The target is the replication-associated protein ORF2/G2P domain-containing protein from Veillonella.

Target sequence: MRKRKIIKSKNMTEIYDSLFIRSYQGTGKKPRLPKRKPTAEEVKKNNLRMAKAKLRMLIDNNFREDDYYLTLTFKMELAPEESKKAIQKFVRDLRKQYKKAEKELKYIYIAEEKGRLHFHMLVNREIELTTAMMRKLWPYGFTEIKYYRGAAEDAIKMAEYFTKERTINEDEKNEPRVFKRTWVKSNNVQPPEAKVKILKATEWKREVNIPNGYYLDKDSYWEGINNAGYPFRFYRLIKIRGPMIE

Starting nanobody, numbered sequentially rather than by an antibody scheme: QVQLQESGGGLVQPGGSLRLSCAASGFTRRTLGMSWVRQAPGEGREWVSYIEVADGGTYYADSVKGRFTIARDNVKNTLYLLMDSLKSDDTAVYYCARSSTISTNLESDDLYDVWGQGTQVTVSS

Computed backbone of the complex, before any changes:
């Protein structure tokens, strides 16, 4: 038998399969599949995949087309703790603007430390953000605001880029980080709930069933060993949408 | 697809006035701002003025502040530049440009992703 975990967000459904042995008489513990200890390299790759998955699902579950994508830059390099205070103050002041409009702020921001520190931030669109407002809220440098496209590939690419960069830097260098977390978010930004099914098949076919309205992200397909040492499979289904107009 | 077409350029004497128009078609909700940018012969582009769609906020380069007025007609999808007290150093090709980005760096050419063909303004006695 296998355990199937299903995670569904706005634009995608992600499927996680692990093998599961049923051989007990209903009177005691069931035997588990023979497992092996994953290598350190396998554990590191699995941790990266889990971090990517968490971030893309936070993005895709909570942000939609025409929400705000912000870039916040510094004209002059600040000390690390001053940079943290700057983004924390920005978030507090932005939340005040949302409260004045009787709206709740949703955000995720990500520090990019390659080169001069700057921030990438997703914000729900419940008020109009303007040049005048941004000049007041972010006096440390420039701001840029684009509409978030809301496509699955945007959440995937953002999650891959920001988690991969941080993991590579930690492995290859002992450079200190200003920001220990990969991302910072508001409490109302939550991942989708997972659904768990037990399937009768003890194996899976590489060919997957594709439900109506979805297509397989062929580059997402992966098989290997999870951190518990069991055989594991992942794939992503992307929701079919009409043409993007740009 | 956004398309922009300027008109209203010409020859004018110093101290004179002109009104430039920019007809816009194919606007999407992703149009966040519009600008006038000028280029004198043999020089780089110089940002002139910007209008923000969300709040109608207007911004001007110091060289034109108090003399030029940017305005937008939302019904006609037309951008205007009202130029008063023209000087010889206002002689340039004037471009209409649009942004799908709000930025506090209005002078950056990279902000603007759609450009018109330009209209010539010549200030000469």

All structures and binding outcomes here are computed predictions, not measurements.

Problem: The binder's R29, in CDR1, forms salt bridges with target E65 and D66, while its L106, in CDR3, grazes target R135. Will the target be bound less tightly after R29S/L106A?

Solution: Yes, less tightly, the prediction says. Neither new residue keeps a steady contact. The lost salt bridges are the likelier cause, though the swaps are not tested separately. The starting design remains the parent.

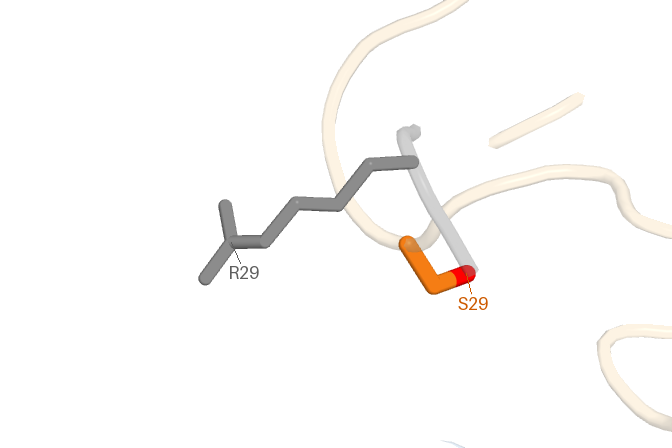
R29S, with the old binder laid onto the new pose, the old side chain gray and the new one orange; target residues, blue in close-ups, are too distant to appear. In every panel, a dashed line is a polar contact in that particular model; the description keeps to bonds found in a majority of the models.

Problem: A54, in the binder's CDR2, brushes target E128 and T130. Is there any binding benefit from A54G?

Solution: No benefit and no harm are predicted. Glycine still brushes E128, and the missing methyl group seems to matter little. The parent stays.

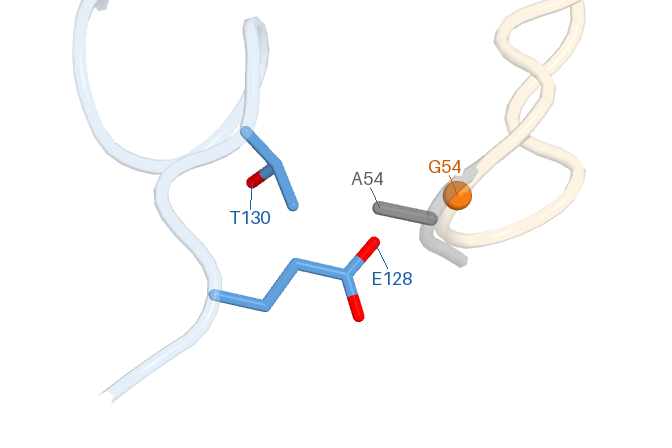
A54G beside target E128 and T130.

Problem: The binder's R29 pairs with target E65 and D66, whereas its S99, in CDR3, has no steady partner. With R29Y/S99L, is binding tightened or loosened?

Solution: Greatly loosened, by the look of the prediction, so the parent stands. The candidate cannot be placed reliably on the target. Removing a positive charge beside two acidic residues may contribute, but there are no dependable contacts to inspect.

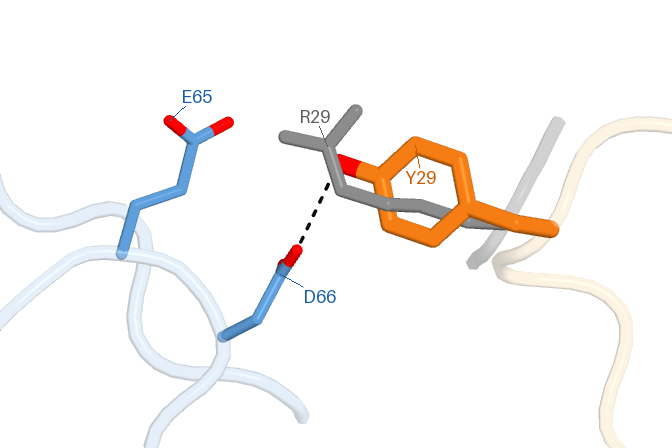
R29Y with target E65 and D66.

Problem: In CDR2, the binder's E52 rests against target T130 and T131, hydrogen bonding to the latter's backbone and side chain. Its neighbour D55 also leans on T130. Will the target be bound less tightly after E52T/D55N?

Solution: Yes, predicted binding is far weaker, and the candidate is dropped. No trustworthy binding arrangement emerges. Threonine may be too short to reach where glutamate does, although D55N could share the blame.

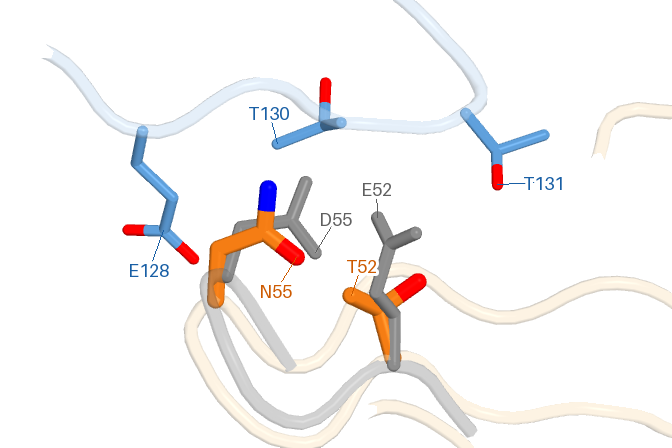
E52T/D55N with target E128, T130 and T131.

Problem: The binder's R30, in CDR1, makes salt bridges to target E65 and D66 and lies against Y147 and E246. Does R30G bring any binding benefit?

Solution: None. It is a predicted liability and is not kept. Glycine holds nothing steadily, and binder T101 also loses contact with target E144. This acidic patch probably favors arginine's charge and reach, and glycine may also slacken the loop.

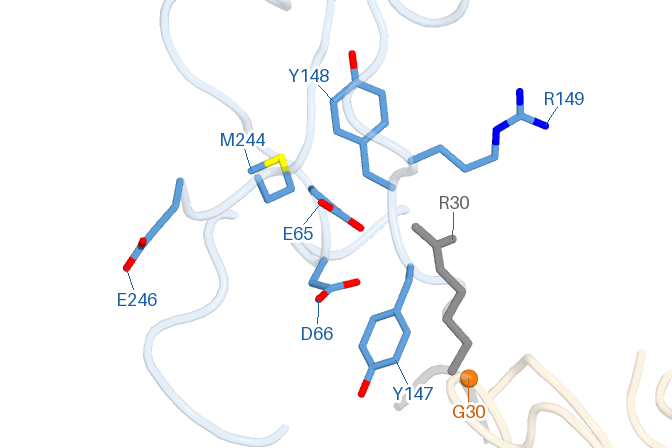
R30G among target residues including E65, D66, Y147 and E246.

Problem: L111, in the binder's CDR3, makes no lasting target contact. With L111H, is binding tightened or loosened?

Solution: Tightened, as modelled, and this candidate becomes the parent. H111 makes no lasting contact either. Binder T104 gains packing against target T131, while contacts with target R135, T143 and E246 are lost elsewhere. These shifts do not explain the gain.

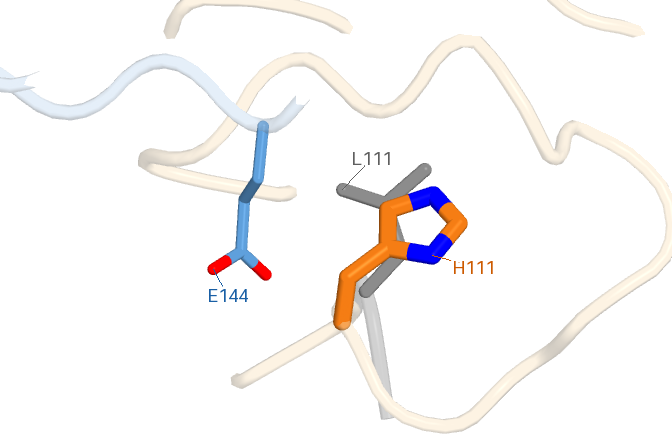
L111H with target E144.

Problem: The binder's E52 touches target T130 and hydrogen bonds to T131, while its S100, in CDR3, skims target I145, K146 and Y147. Will the target be bound less tightly after E52M/S100N?

Solution: No, about equally tightly in the prediction, so the parent is unchanged. M52 loses the hydrogen bonds but still packs against both threonines, suggesting that reach matters more than charge here. Compensation is also possible, since binder T101 gains a hydrogen bond to target E144.

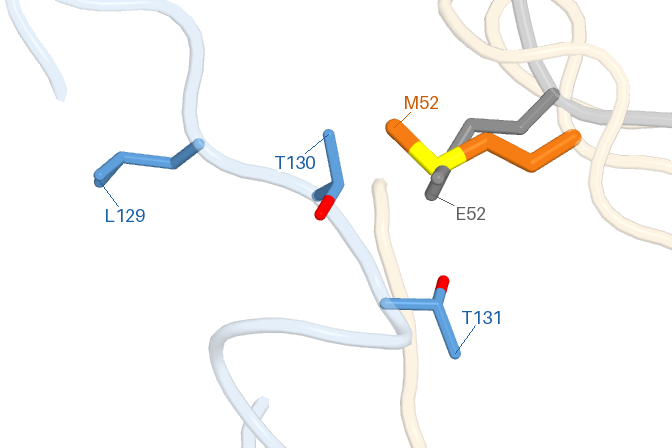
E52M beside target L129, T130 and T131.

Problem: The binder's S99 has no steady hold on the target. Is there any binding benefit from S99L alone?

Solution: None. Computed binding weakens, and the parent stays. L99 finds no partner, and binder I102 loses its packing against target T131 and I145. In this parent, the added bulk may shift CDR3.

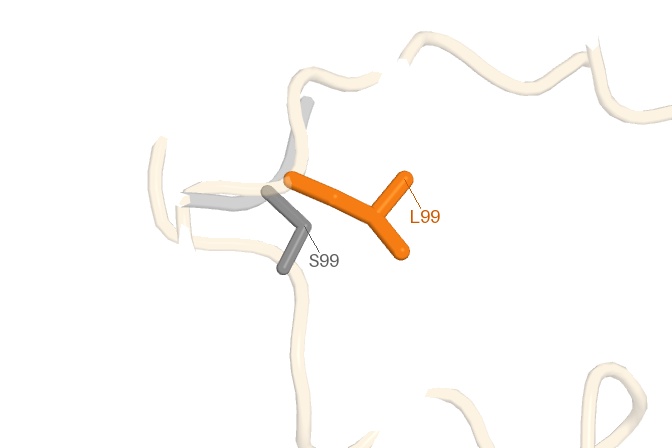
S99L, with no target residue near enough to draw.

Problem: The binder's E52 engages target T130 and T131. Its I102, in CDR3, nestles against target T131 and I145, with a backbone hydrogen bond to the latter. With E52R/I102A, is binding tightened or loosened?

Solution: Sharply loosened, by prediction, and neither swap is kept. R52 forms a salt bridge with target E128 and a hydrogen bond to the L129 backbone, but leaves the threonines. A102 keeps only the backbone bond. The new polar contacts apparently cannot repay what the two positions lose.

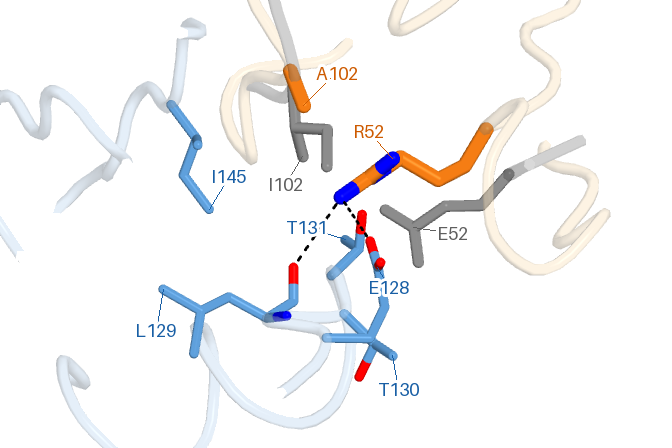
E52R/I102A with target E128, L129, T130, T131 and I145.

Problem: In CDR3, the binder's T101 lies against the target strand at E144 and K146, while its E107 has no steady contact. Will the target be bound less tightly after T101M/E107P?

Solution: No, it is predicted to be bound more tightly, and both swaps join the parent. M101 keeps the same partners, and P107 has none. Elsewhere, binder L32 meets target K146 and binder Y59 hydrogen bonds to target R135. Methionine may better cover the long side chains of E144 and K146, or proline may steady the loop; the credit cannot be divided.

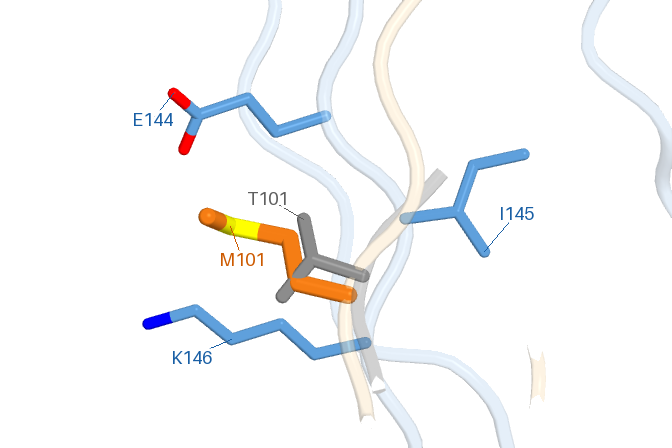
T101M beside target E144, I145 and K146.

Problem: The binder's F27, in CDR1, touches target I245. Its T104, in CDR3, packs against the target helix at T131 and R135 and hydrogen bonds to the T143 backbone. Does F27H/T104N offer any binding benefit?

Solution: None. The pair is a predicted liability and is set aside. H27 still touches I245. N104 trades the helix for target F142 and loses the backbone-to-backbone bond with T143, though another bond to T143 remains. Threonine's compact, branched shape probably fits better between helix and strand, but F27H may also have a cost.

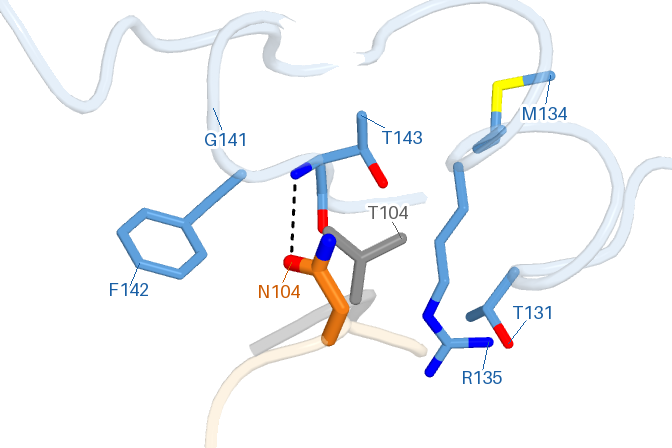
T104N among target residues including T131, R135, F142 and T143.

Problem: The binder's T31, in CDR1, only grazes target Y147, and its S99 still lacks a steady partner. With T31L/S99L, is binding tightened or loosened?

Solution: Tightened, according to the prediction, making this candidate the parent. L31 grazes Y147, L99 holds nothing, and binder T28 now rests on target I245. These contacts explain little. Because S99L alone hurts an earlier parent, its effect may depend on T31L or the inherited T101M/E107P, or T31L may simply outweigh it.

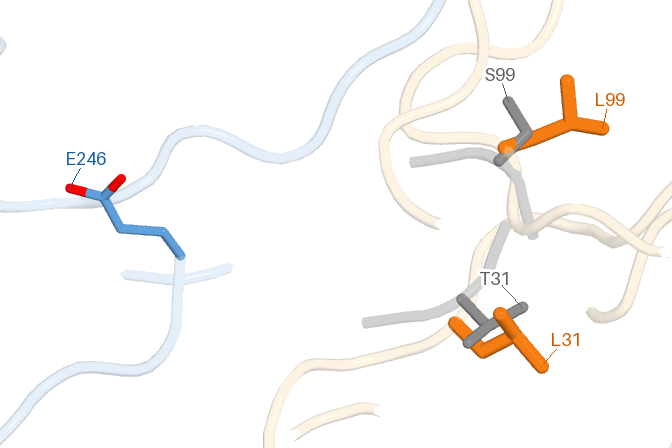
T31L/S99L with target E246.

Problem: The binder's M101 covers target E144 and K146, while its I102 packs against target T131 and I145 and bonds to the I145 backbone. Will the target be bound less tightly after M101Y/I102T?

Solution: Yes, weaker binding is expected, and the parent stays. Y101 keeps both partners, but T102 retains only the backbone bond. As with alanine there, a smaller side chain loses the packing, which is the likely cost, though tyrosine's effect is not isolated.

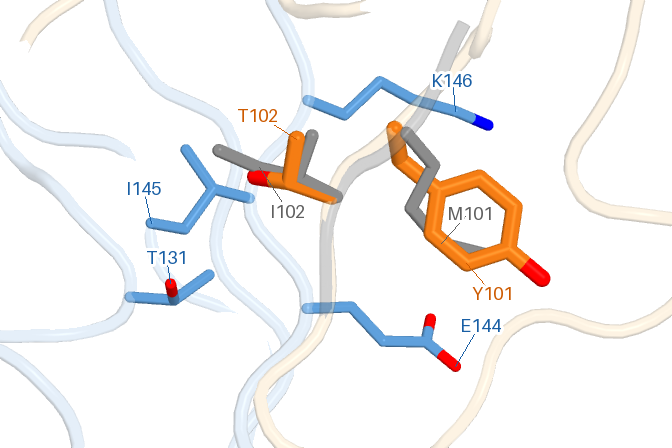
M101Y/I102T with target T131, E144, I145 and K146.

Problem: The binder's T104 sits against target T131 and R135 and bonds to T143, and its N105 leans on target F142. Is there any binding benefit from T104S/N105S?

Solution: None. Modelled binding weakens, and the swaps are dropped. S104 keeps the hydrogen bonds to T143, but both serines lose their predecessors' packing. Hydrogen bonds alone seem unable to make up for that missing bulk.

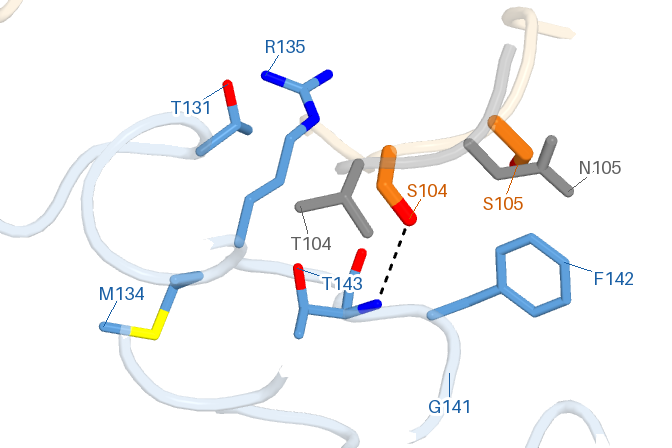
T104S/N105S among target residues including T131, R135, F142 and T143.

The best design overall carries T31L/S99L/T101M/E107P/L111H. It is predicted to bind far better than the start, with a confidently modelled interface.

Final sequence: QVQLQESGGGLVQPGGSLRLSCAASGFTRRLLGMSWVRQAPGEGREWVSYIEVADGGTYYADSVKGRFTIARDNVKNTLYLLMDSLKSDDTAVYYCARLSMISTNLPSDDHYDVWGQGTQVTVSS

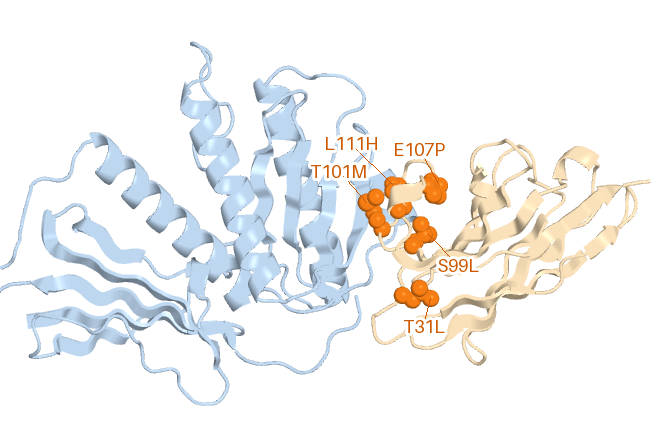
The whole final complex, with the target pale blue, the binder pale orange and the side chains that differ from the start as orange spheres.

The predictions favor a binder whose CDR3 pairs its backbone with target T143 and I145 and fills the space alongside. That means a substantial hydrophobic side chain at binder position 102, such as isoleucine, a branched threonine at 104 against the target helix, and asparagine at 105 against target F142. Methionine at 101, lying over target E144 and K146, is favored together with proline at 107.

In CDR1, the predictions favor arginines facing acidic residues: in the final design, R29 pairs with target E65 and D66, and R30 with target E128 while resting on Y147. In CDR2, position 52 appears to need a side chain that reaches target T131, as glutamate and methionine do. The binder's H111 and its L31/L99 pair are favored too, despite little direct contact.

The changes to avoid, by these predictions, are removing the CDR1 arginines, shrinking the side chains at 102, 104 and 105, combining threonine at 52 with asparagine at 55, and introducing L99 without the swaps that accompany it in the final design.